The target is a pyruvate kinase C-terminal domain-containing protein from the Asgard group of archaea, possibly a single domain of it.

Target sequence: MSDVVETIVYFQKPGKENTEKTLKLAYEYAEEYNIPKIVIASTKGYTAAKALDIFTDLSKLIIVTHSTGFRKPGFQEMDQELLELLKKKEIDVLTTTHAFAGIDRAVRKKHGTWLFAELVAEVYRTFGQGTKVCAEIVVMAADAGLIPINQDVLAVAGTGRGADTIWQIAPANSHRFLELKLKKCLCKPL

Starting antibody Fv, numbered sequentially along each chain: VH: QVQLQQSGAELVRPGTSVKMSCKAAGYDFRFSEMGWIKQRPGHGLEWIGDIMAAYSLKNYNEKFKVKATLTADTSSVTAYMQLSSLTSEDSAIYYCTRDGQYGLDYWGQGTLVTVSA VL: DIVMTQSPSSLAMSVGQKVTLSCKSSQSLVDEWDGINYLAWYQQKPGQSPKMLVYFATNRFSGVPDRFIGSGSGTDFTLTISSVQAEDLADYFCQQDFSYPYTFGAGTKLELK

Folding the sequences together gives this model.
Amino acid sequence: MSDVVETIVYFQKPGKENTEKTLKLAYEYAEEYNIPKIVIASTKGYTAAKALDIFTDLSKLIIVTHSTGFRKPGFQEMDQELLELLKKKEIDVLTTTHAFAGIDRAVRKKHGTWLFAELVAEVYRTFGQGTKVCAEIVVMAADAGLIPINQDVLAVAGTGRGADTIWQIAPANSHRFLELKLKKCLCKPL
Amino acid sequence: QVQLQQSGAELVRPGTSVKMSCKAAGYDFRFSEMGWIKQRPGHGLEWIGDIMAAYSLKNYNEKFKVKATLTADTSSVTAYMQLSSLTSEDSAIYYCTRDGQYGLDYWGQGTLVTVSA
Amino acid sequence: DIVMTQSPSSLAMSVGQKVTLSCKSSQSLVDEWDGINYLAWYQQKPGQSPKMLVYFATNRFSGVPDRFIGSGSGTDFTLTISSVQAEDLADYFCQQDFSYPYTFGAGTKLELK
């Protein structure tokens, strides 16, 4: 048995300009290593639309949006025409409570008390905002039954708009959160 | 390097339509949204809507949803806005602007529309 | 719609003085998913299109002089010009791109004495 030697891409600047390179890297890696699913964060639809253009095998694609009401009550930020297109292409789109920021955020906003899930998010942010989102969306997808828990997946997220971060993750359900493994970083901002 | 070149000023009559253009260069036109902004003399800036040419994804400010029609042509790398049923309240400068990595970062020079009886 | 309230509406200053412009939003502009404040500042000189000065509340856009400093978070934002220059005569707008429709403040007109 030998060690695994891999290249990590570190972006000089975070954000949207990295999206095409990030998505191409994620897709090529998933094809080469037979990763079954790529879980992608997309809020208004920019990253999702780019993924539709880049990925030839769309069966790997899972899109995770903001929870409905995240920015204003009852409002969903994902472009409605894009949601309909994703549905027509039979792509899984997950819209649900955020793993690190649901009820905990409501309690903190009213009482000023930091709660556990938001502190977990802060720790992940020391590896970048995209890393926090990658961990979050994998747990959300696992709890939704959209990914296998016995195989690694790729998670794609970013800083602000677009994508700049990829992790290969061994998934876990939220009740078994400590079994989650962020195994390989393929790219992230410095 | 990013350049947005808008069509020239328009003098038009009430009740008619006008279509203006915004030719883009220096970036990936297909996936960056092109926004449109109205500025009347003495008034602030109003966002009309935007379009992503890929998949023709459009978002309108409800105030302008009947008034404005946004289109884009990837082969000519040009975005268009048509204003219908013109009134004097439509007399304004209209900007196209790229919704880039940081927001509305590059703006065209503006198209003056004057609606005169 | 998110209402953006700017103050003051106009301001007269001498070259070299520190200027502080306020922008308040009717709701928080922080996206808790990415930690970013979706607030930008624009400068518009007479007869010109707006130019971006600051993005994500605090980041100076390319080519913008160091004297322009964005600060604030949540609902309260400030643009500071640390030492006003003659070329800074302009209207200054804040703008949110947190939620559709995108909205602008009414602007602050900076005049030099």
């Amino acid at each position: 048995m030998s060690d695994v030697v891999e290249t990590i891409v570190y972006f000089q600047k975070p954000g949207k300009e990295n999206t095409e390179k990030t998505l191409k890297l994620a897709y090529e890696y998933a094809e080469e290593y037979n990763i079954p699913k790529i879980v992608i964060a997309s809020t208004k639809g920019y990253t999702a639309a780019k993924a539709l253009d880049i990925f030839t095998d769309l069966s790997k694609l899972i899109i995770v949006t903001h929870s409905t009401g995240f920015r204003k009550p009852g409002f969903q930020e994902m472009d409605q025409e894009l949601l309909e297109l994703l549905k027509k292409k039979e792509i899984d789109v997950l819209t649900t409570t955020h793993a690190f920021a649901g009820i905990d955020r409501a309690v903190r906003k009213k009482h000023g008390t930091w709660l556990f899930a938001e502190l977990v998010a802060e720790v992940y942010r020391t590896f970048g905002q995209g890393t926090k989102v990658c961990a979050e969306i994998v747990v959300m997808a696992a709890d939704a039954g959209l990914i296998p828990i016995n195989q690694d997946v790729l998670a794609v997220a970013g800083t602000g708009r677009g994508a700049d971060t990829i992790w290969q993750i061994a998934p876990a359900n939220s009740h078994r959160f400590l079994e989650l493994k962020l195994k390989k970083c393929l790219c992230k901002p410095l | 390097q990013v350049q947005l070149q808008q069509s020239g000023a328009e003098l038009v009559r009430p009740g008619t339509s006008v279509k203006m253009s915004c030719k883009a260069a220096g970036y990936d036109f297909r996936f960056s949204e092109m926004g449109w902004i109205k500025q009347r003399p003495g008034h602030g800036l109003e966002w009309i809507g935007d379009i992503m040419a890929a998949y023709s994804l459009k978002n309108y400010n409800e105030k302008f949803k009947v008034k404005a029609t946004l289109t884009a042509d990837t082969s000519s790398v040009t975005a268009y806005m048509q204003l219908s049923s013109l009134t004097s309240e439509d007399s304004a400068i209209y900007y196209c602007t790229r919704d880039g990595q940081y927001g509305l970062d590059y703006w065209g020079q503006g198209t003056l529309v004057t609606v005169s009886a | 719609d998110i209402v953006m309230t700017q103050s003051p509406s106009s301001l007269a200053m001498s070259v070299g003085q520190k200027v502080t412009l306020s922008c308040k939003s009717s709701q928080s502009l922080v996206d808790e998913w990415d930690g970013i404040n979706y607030l930008a500042w624009y400068q518009q000189k007479p007869g010109q299109s707006p130019k971006m000065l600051v993005y994500f509340a605090t980041n100076r856009f390319s080519g913008v002089p160091d004297r322009f400093i964005g600060s604030g978070s949540g609902t309260d934002f400030t643009l500071t010009i640390s030492s006003v220059q003659a070329e800074d005569l302009a209207d200054y707008f804040c703008q949110q791109d947190f939620s559709y429709p995108y909205t602008f403040g009414a602007g602050t007109k900076l005049e030099l004495k």

All structures, and every gain, loss or tie described here, are computed estimates rather than measurements.

The first design changes Y to R at light position 100, in CDR-L3, and is superior by the score. The tyrosine lies against target K44, whereas the arginine only grazes it, and light D97 gains a backbone hydrogen bond to that lysine. Any benefit is probably indirect, since the arginine itself contributes little contact. This design becomes the parent sequence.

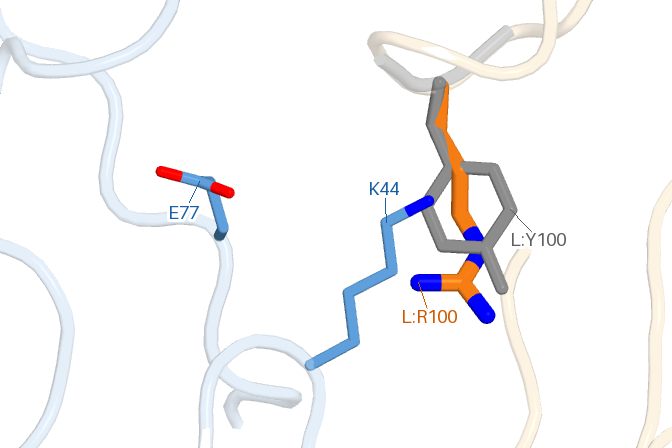
Y to R at light position 100 with target K44 and E77; in close-ups the old side chain is gray, the new one orange and the target blue. Throughout, dashed lines are the polar contacts of just the one model drawn; the text counts only contacts that most of the models share.

Two mutations in CDR-L1, D to A at light position 31 and W to S at light position 33, leave the score about level. The alanine gives up a salt bridge to target R71. The tryptophan fills a pocket that includes target H66, F70, H98 and V133; the serine reaches less of it but hydrogen-bonds to H66 and keeps backbone bonds to R125 and Q129. The large ring thus appears replaceable. The parent sequence is unchanged.

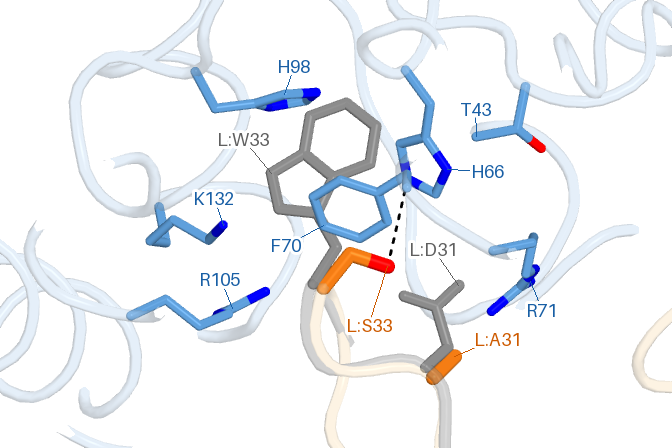
W to S at light position 33 and D to A at light position 31, with target H66, F70, R71 and H98.

Changing G to N at heavy position 100 and D to E at light position 34 is predicted to destabilize the complex. Neither residue finds a new partner, and light 34 still rests on target Q129 and G160. In CDR-H3, however, heavy D99 loses its bonds to target K16 and R161, and heavy Q101 shifts its contacts. Replacing the flexible glycine may disturb this loop, although the two mutations are not separated. Both are dropped.

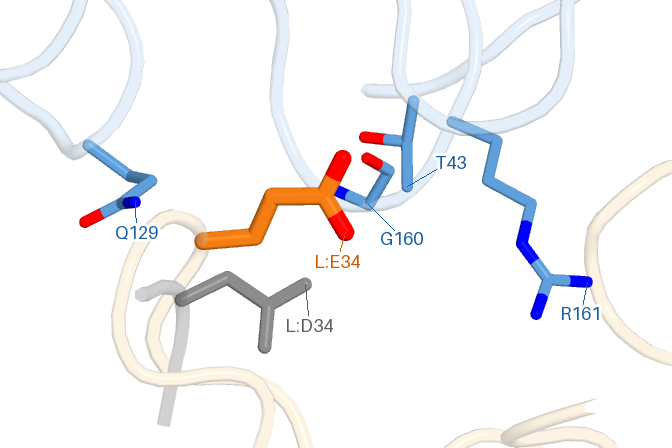
D to E at light position 34, with target Q129, G160 and R161.

With Y to D at heavy position 55 and L to F at heavy position 57, both in CDR-H2, the design is far inferior by the score. No reliable binding pose emerges. In the parent sequence, the tyrosine covers target A49, L52 and L85, and the leucine meets E81 and L82. A short, charged aspartate is a plausible misfit for that nonpolar patch, but the phenylalanine may also contribute. Neither is kept.

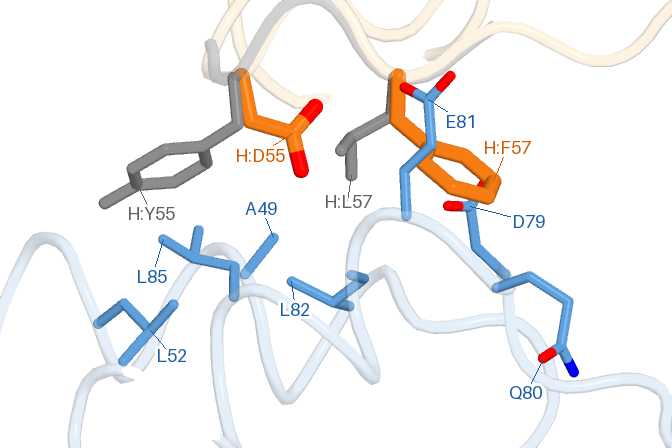
Y to D at heavy position 55 and L to F at heavy position 57, overlaid on the earlier pose, with target A49, L52, L82 and L85.

The next design combines Y to F at heavy position 55, Q to N at heavy position 101 and G to P at heavy position 103, and is predicted to stabilize the complex. The phenylalanine covers the same nonpolar patch without a hydroxyl to accommodate. The asparagine gives up the glutamine's hydrogen bonds to the target backbone and rests on E17, while the proline gains contact with target R161. Heavy D99 also forms a salt bridge to target K16, although light D97 loses its bonds to R161. Proline may steady CDR-H3, but credit belongs to the set, and all three enter the parent sequence.

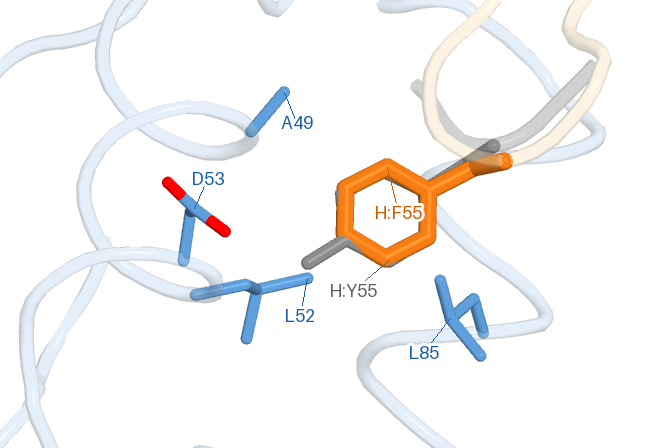
Y to F at heavy position 55, with target A49, L52, D53 and L85.

Mutating W to E at light position 33 and F to V at light position 98 gives a design that is superior by the score. The glutamate leaves the deeper pocket but stays against target H66 and F70, hydrogen-bonds to Q129 and forms a salt bridge with K132. These polar bonds may offset the lost packing and the nearby negative charge of target E136. The valine, in CDR-L3, still touches target R71 but lacks the earlier backbone bond, while light V30 gains one to the same arginine. Both mutations are carried forward, with their separate effects unknown.

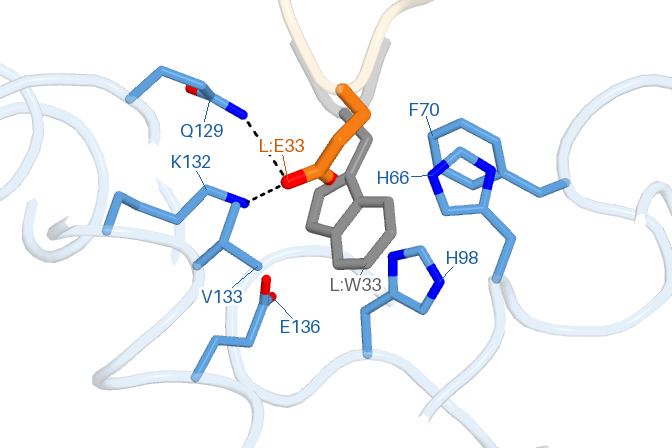
W to E at light position 33, with target H66, F70, Q129, K132 and E136.

V to T at light position 98 has no appreciable effect on the score. The two side chains are similar in shape, and both lie against target R71. The added hydroxyl finds no bonding partner on the target, and the parent sequence keeps valine.

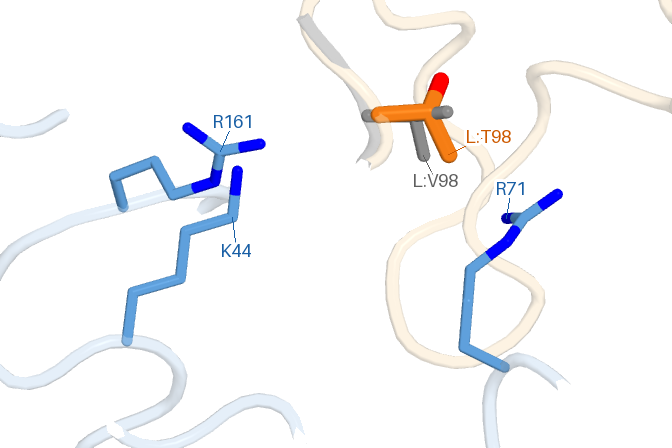
V to T at light position 98, with target K44, R71 and R161.

A design with L to F at heavy position 57, N to K at heavy position 101 and Y to W at light position 102 is inferior by the score. The phenylalanine extends its contacts to target L85, and the lysine forms a salt bridge with target E17. The tryptophan, in CDR-L3, loses the tyrosine's hydrogen bond to target K44, and light D97 also releases that lysine. These mixed changes do not identify a cause, and none of the mutations is retained.

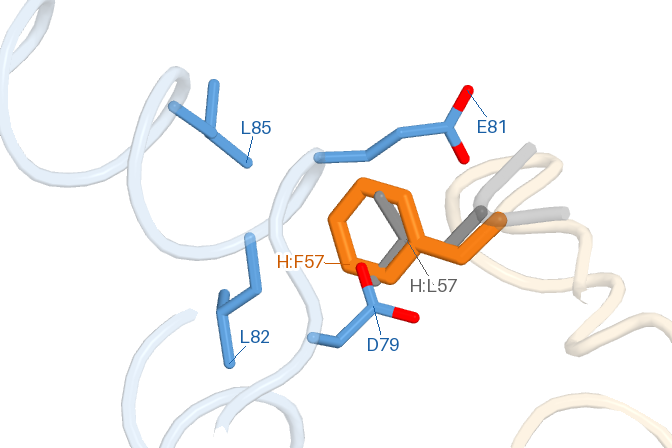
L to F at heavy position 57, with target E81, L82 and L85.

Three heavy mutations, F to D at position 31, F to Y at position 55 and S to H at position 56, are predicted to destabilize the complex severely. Heavy F31, in CDR-H1, sits against target A49, K50 and D53. The aspartate trades this packing for a salt bridge to K50 and a backbone bond to Y46, and it lies near the like charge of target E20. The tyrosine shifts from target L85 toward D53, and the histidine makes no lasting contact. Loss of the ring at position 31 is a likely contributor. The parent sequence stands.

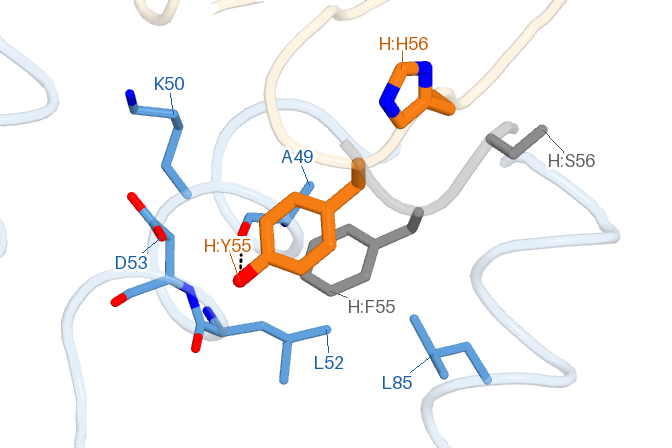
F to Y at heavy position 55 and S to H at heavy position 56, with target A49, L52, D53 and L85.

V to I at light position 30, together with Y to A at light position 102, scores about the same as the parent sequence. Position 30 binds target R71 through its backbone, which isoleucine does equally well. The alanine loses the hydrogen bond to target K44, suggesting that this bond is not essential. The pair is not adopted.

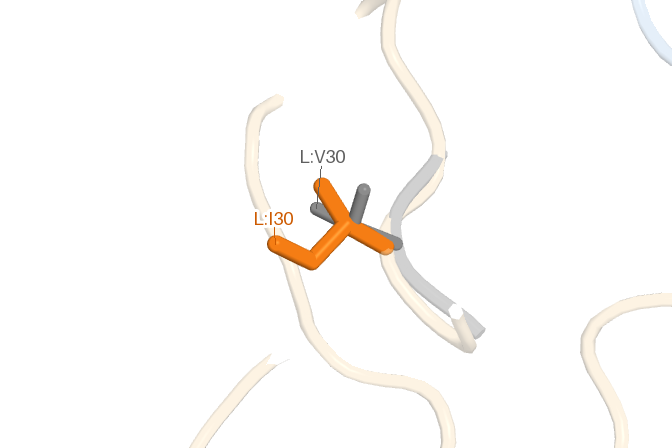
V to I at light position 30, with no target residue close enough to be drawn.

Replacing F with Y at heavy position 31 and I with V at light position 36 is far inferior by the score. The tyrosine preserves the ring's contacts, adds target Y46 and hydrogen-bonds to D53. The valine loses only a marginal contact with target G160, and heavy K58 loses a backbone bond to target E81. The contacts do not explain so large a drop, and both mutations are discarded.

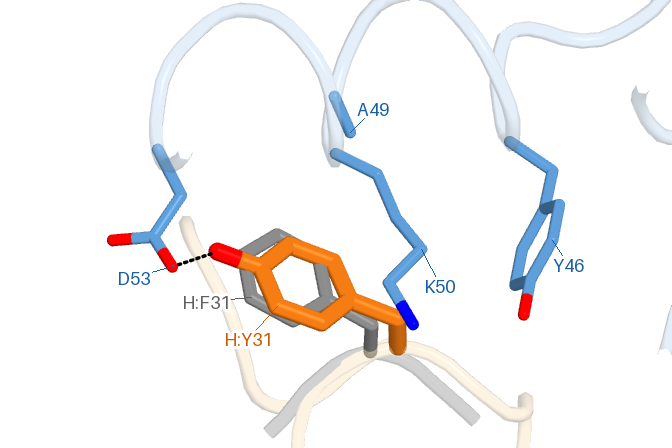
F to Y at heavy position 31, with target Y46, A49, K50 and D53.

The next design carries heavy mutations F to R at position 55, D to E at position 99 and Y to L at position 102. It is predicted to destabilize the complex greatly, and no dependable pose is found. Arginine would put a charge on the patch formed by target A49, L52 and L85, and the longer glutamate could upset the salt bridge to target K16. The replaced tyrosine only skims target E17. These explanations remain tentative, and the parent sequence is retained.

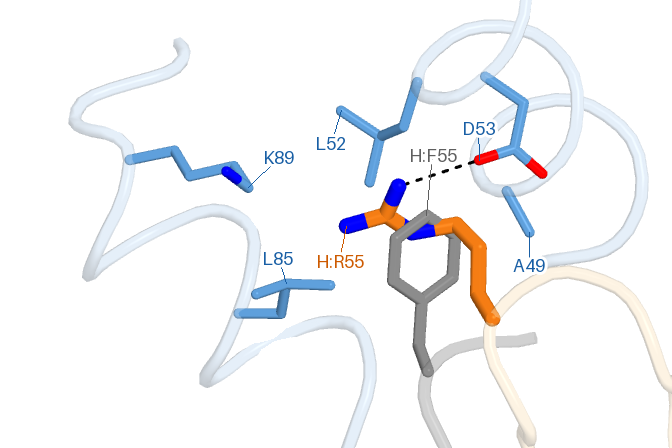
F to R at heavy position 55, with target A49, L52 and L85.

S to R at light position 99, in CDR-L3, is inferior by the score. The serine lies at the fringe of target K44 and F75. The arginine packs against F75 but brings its positive charge close to target K72. That repulsion may outweigh the salt bridges gained elsewhere, and serine stays.

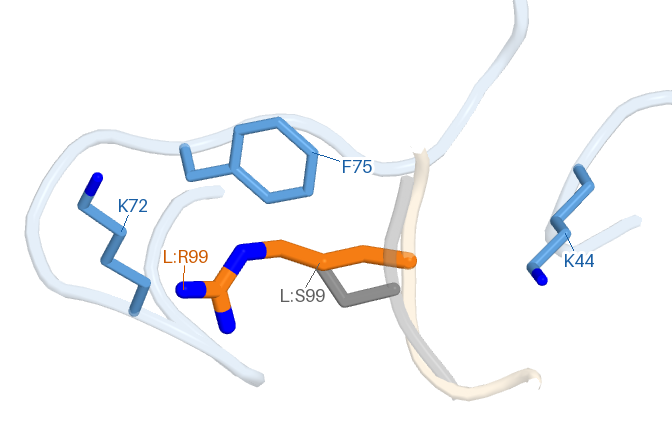
S to R at light position 99, with target K44, K72 and F75.

On its own, F to E at heavy position 31 is predicted to destabilize the complex strongly. Packing against target A49, K50 and D53 disappears, and the glutamate sits near target E20, with only a backbone bond to Y46 in return. Heavy D28 also loses its salt bridge to K50, and heavy F55 slips off target L85. This single mutation suggests that the ring helps seat the neighboring residues and that an acid is a poor substitute. It is rejected.

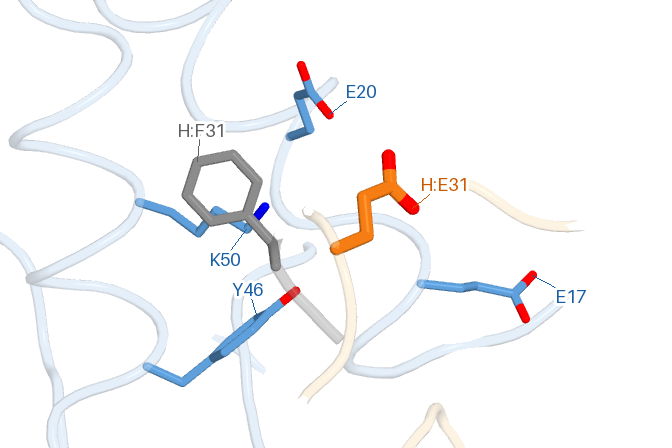
F to E at heavy position 31, with the old binder overlaid on the new pose and target E17, E20, Y46 and K50.

The mutation K to R at heavy position 58, in CDR-H2, is neutral by the score. Both residues bind target E81 through the backbone, which probably explains the tolerance. The parent sequence keeps lysine.

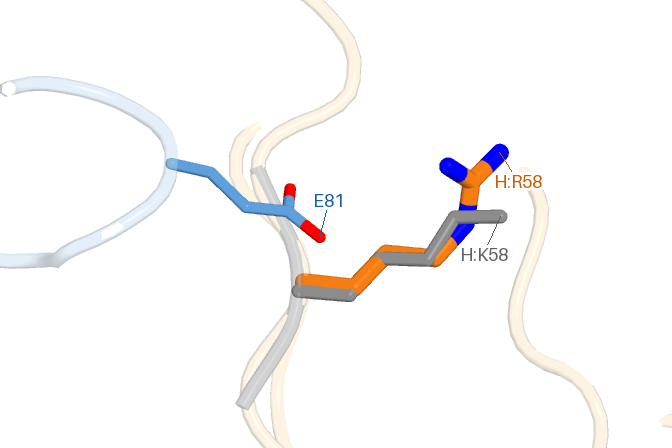
K to R at heavy position 58, with target E81.

Pairing F to V at heavy position 55 with S to H at light position 99 yields a design far inferior by the score. The valine loses target A49 and L52 and scarcely reaches L85, while the histidine only brushes target R71. Nonpolar character alone seems insufficient at heavy 55 without the reach of a ring, though the histidine may share responsibility. Neither is carried forward.

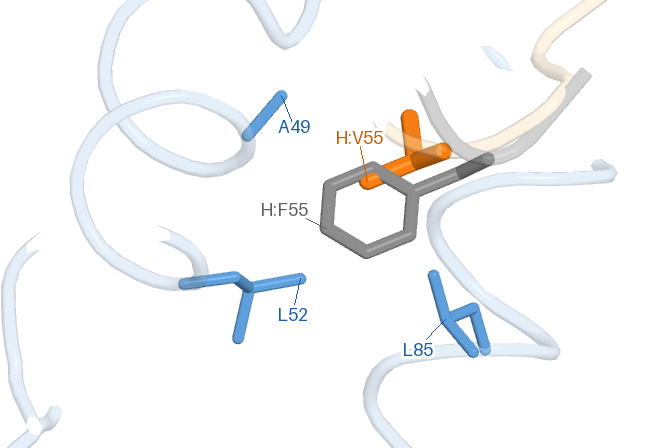
F to V at heavy position 55, with target A49, L52 and L85.

F to Y at heavy position 55, E to F at light position 32 and E to W at light position 33 are together predicted to destabilize the complex. The tyrosine loses contact with target A49. The phenylalanine exchanges salt bridges to target R105 and K109 for packing on F70 and R105. The tryptophan refills the pocket around target H98 and V133 but forfeits the salt bridge to K132. The added packing apparently does not compensate for the lost charge pairs, although no mutation is isolated. The parent sequence remains in place.

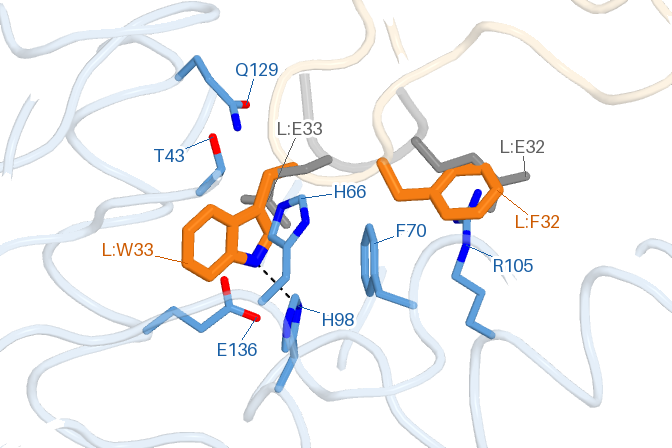
E to W at light position 33 and E to F at light position 32, with target H66, F70, H98 and R105.

The best design overall is far superior to the start by the score, and its interface is predicted with confidence. It carries Y to F at heavy 55, Q to N at heavy 101, G to P at heavy 103, W to E at light 33, F to V at light 98 and Y to R at light 100.

Its sequence is: VH: QVQLQQSGAELVRPGTSVKMSCKAAGYDFRFSEMGWIKQRPGHGLEWIGDIMAAFSLKNYNEKFKVKATLTADTSSVTAYMQLSSLTSEDSAIYYCTRDGNYPLDYWGQGTLVTVSA VL: DIVMTQSPSSLAMSVGQKVTLSCKSSQSLVDEEDGINYLAWYQQKPGQSPKMLVYFATNRFSGVPDRFIGSGSGTDFTLTISSVQAEDLADYFCQQDVSRPYTFGAGTKLELK

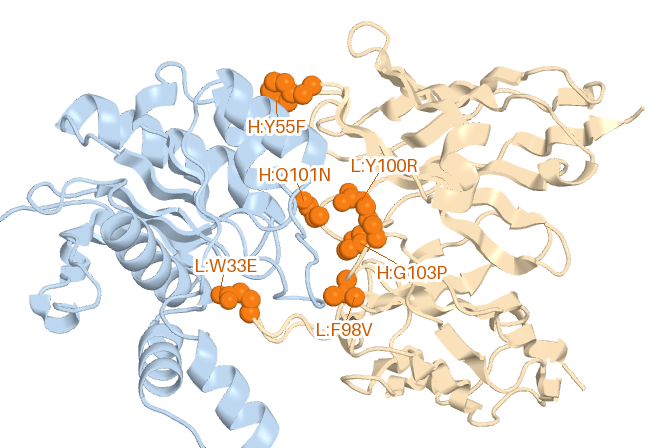
The whole final complex, with the target pale blue, the binder pale orange and side chains that differ from the start as orange spheres.

Against this target, the predictions favor two aromatic anchors: phenylalanine at heavy 31 on target A49, K50 and D53, and phenylalanine at heavy 55 on target A49, L52 and L85. They also favor acids facing the target's basic residues, with light E32 at R105 and K109, light E33 at K132, light D97 at R161 and heavy D99 at K16. The best design has asparagine at heavy 101 and proline at heavy 103, though these are tested only as part of a set. Light 98 accepts valine or threonine, and the backbone contacts at light 30 and heavy 58 tolerate conservative changes.

The predictions argue against an acid at heavy 31 and arginine at light 99, near target K72. Less directly, they disfavor tyrosine at heavy 31, charged or small side chains at heavy 55, and exchanging both CDR-L1 glutamates for aromatic residues.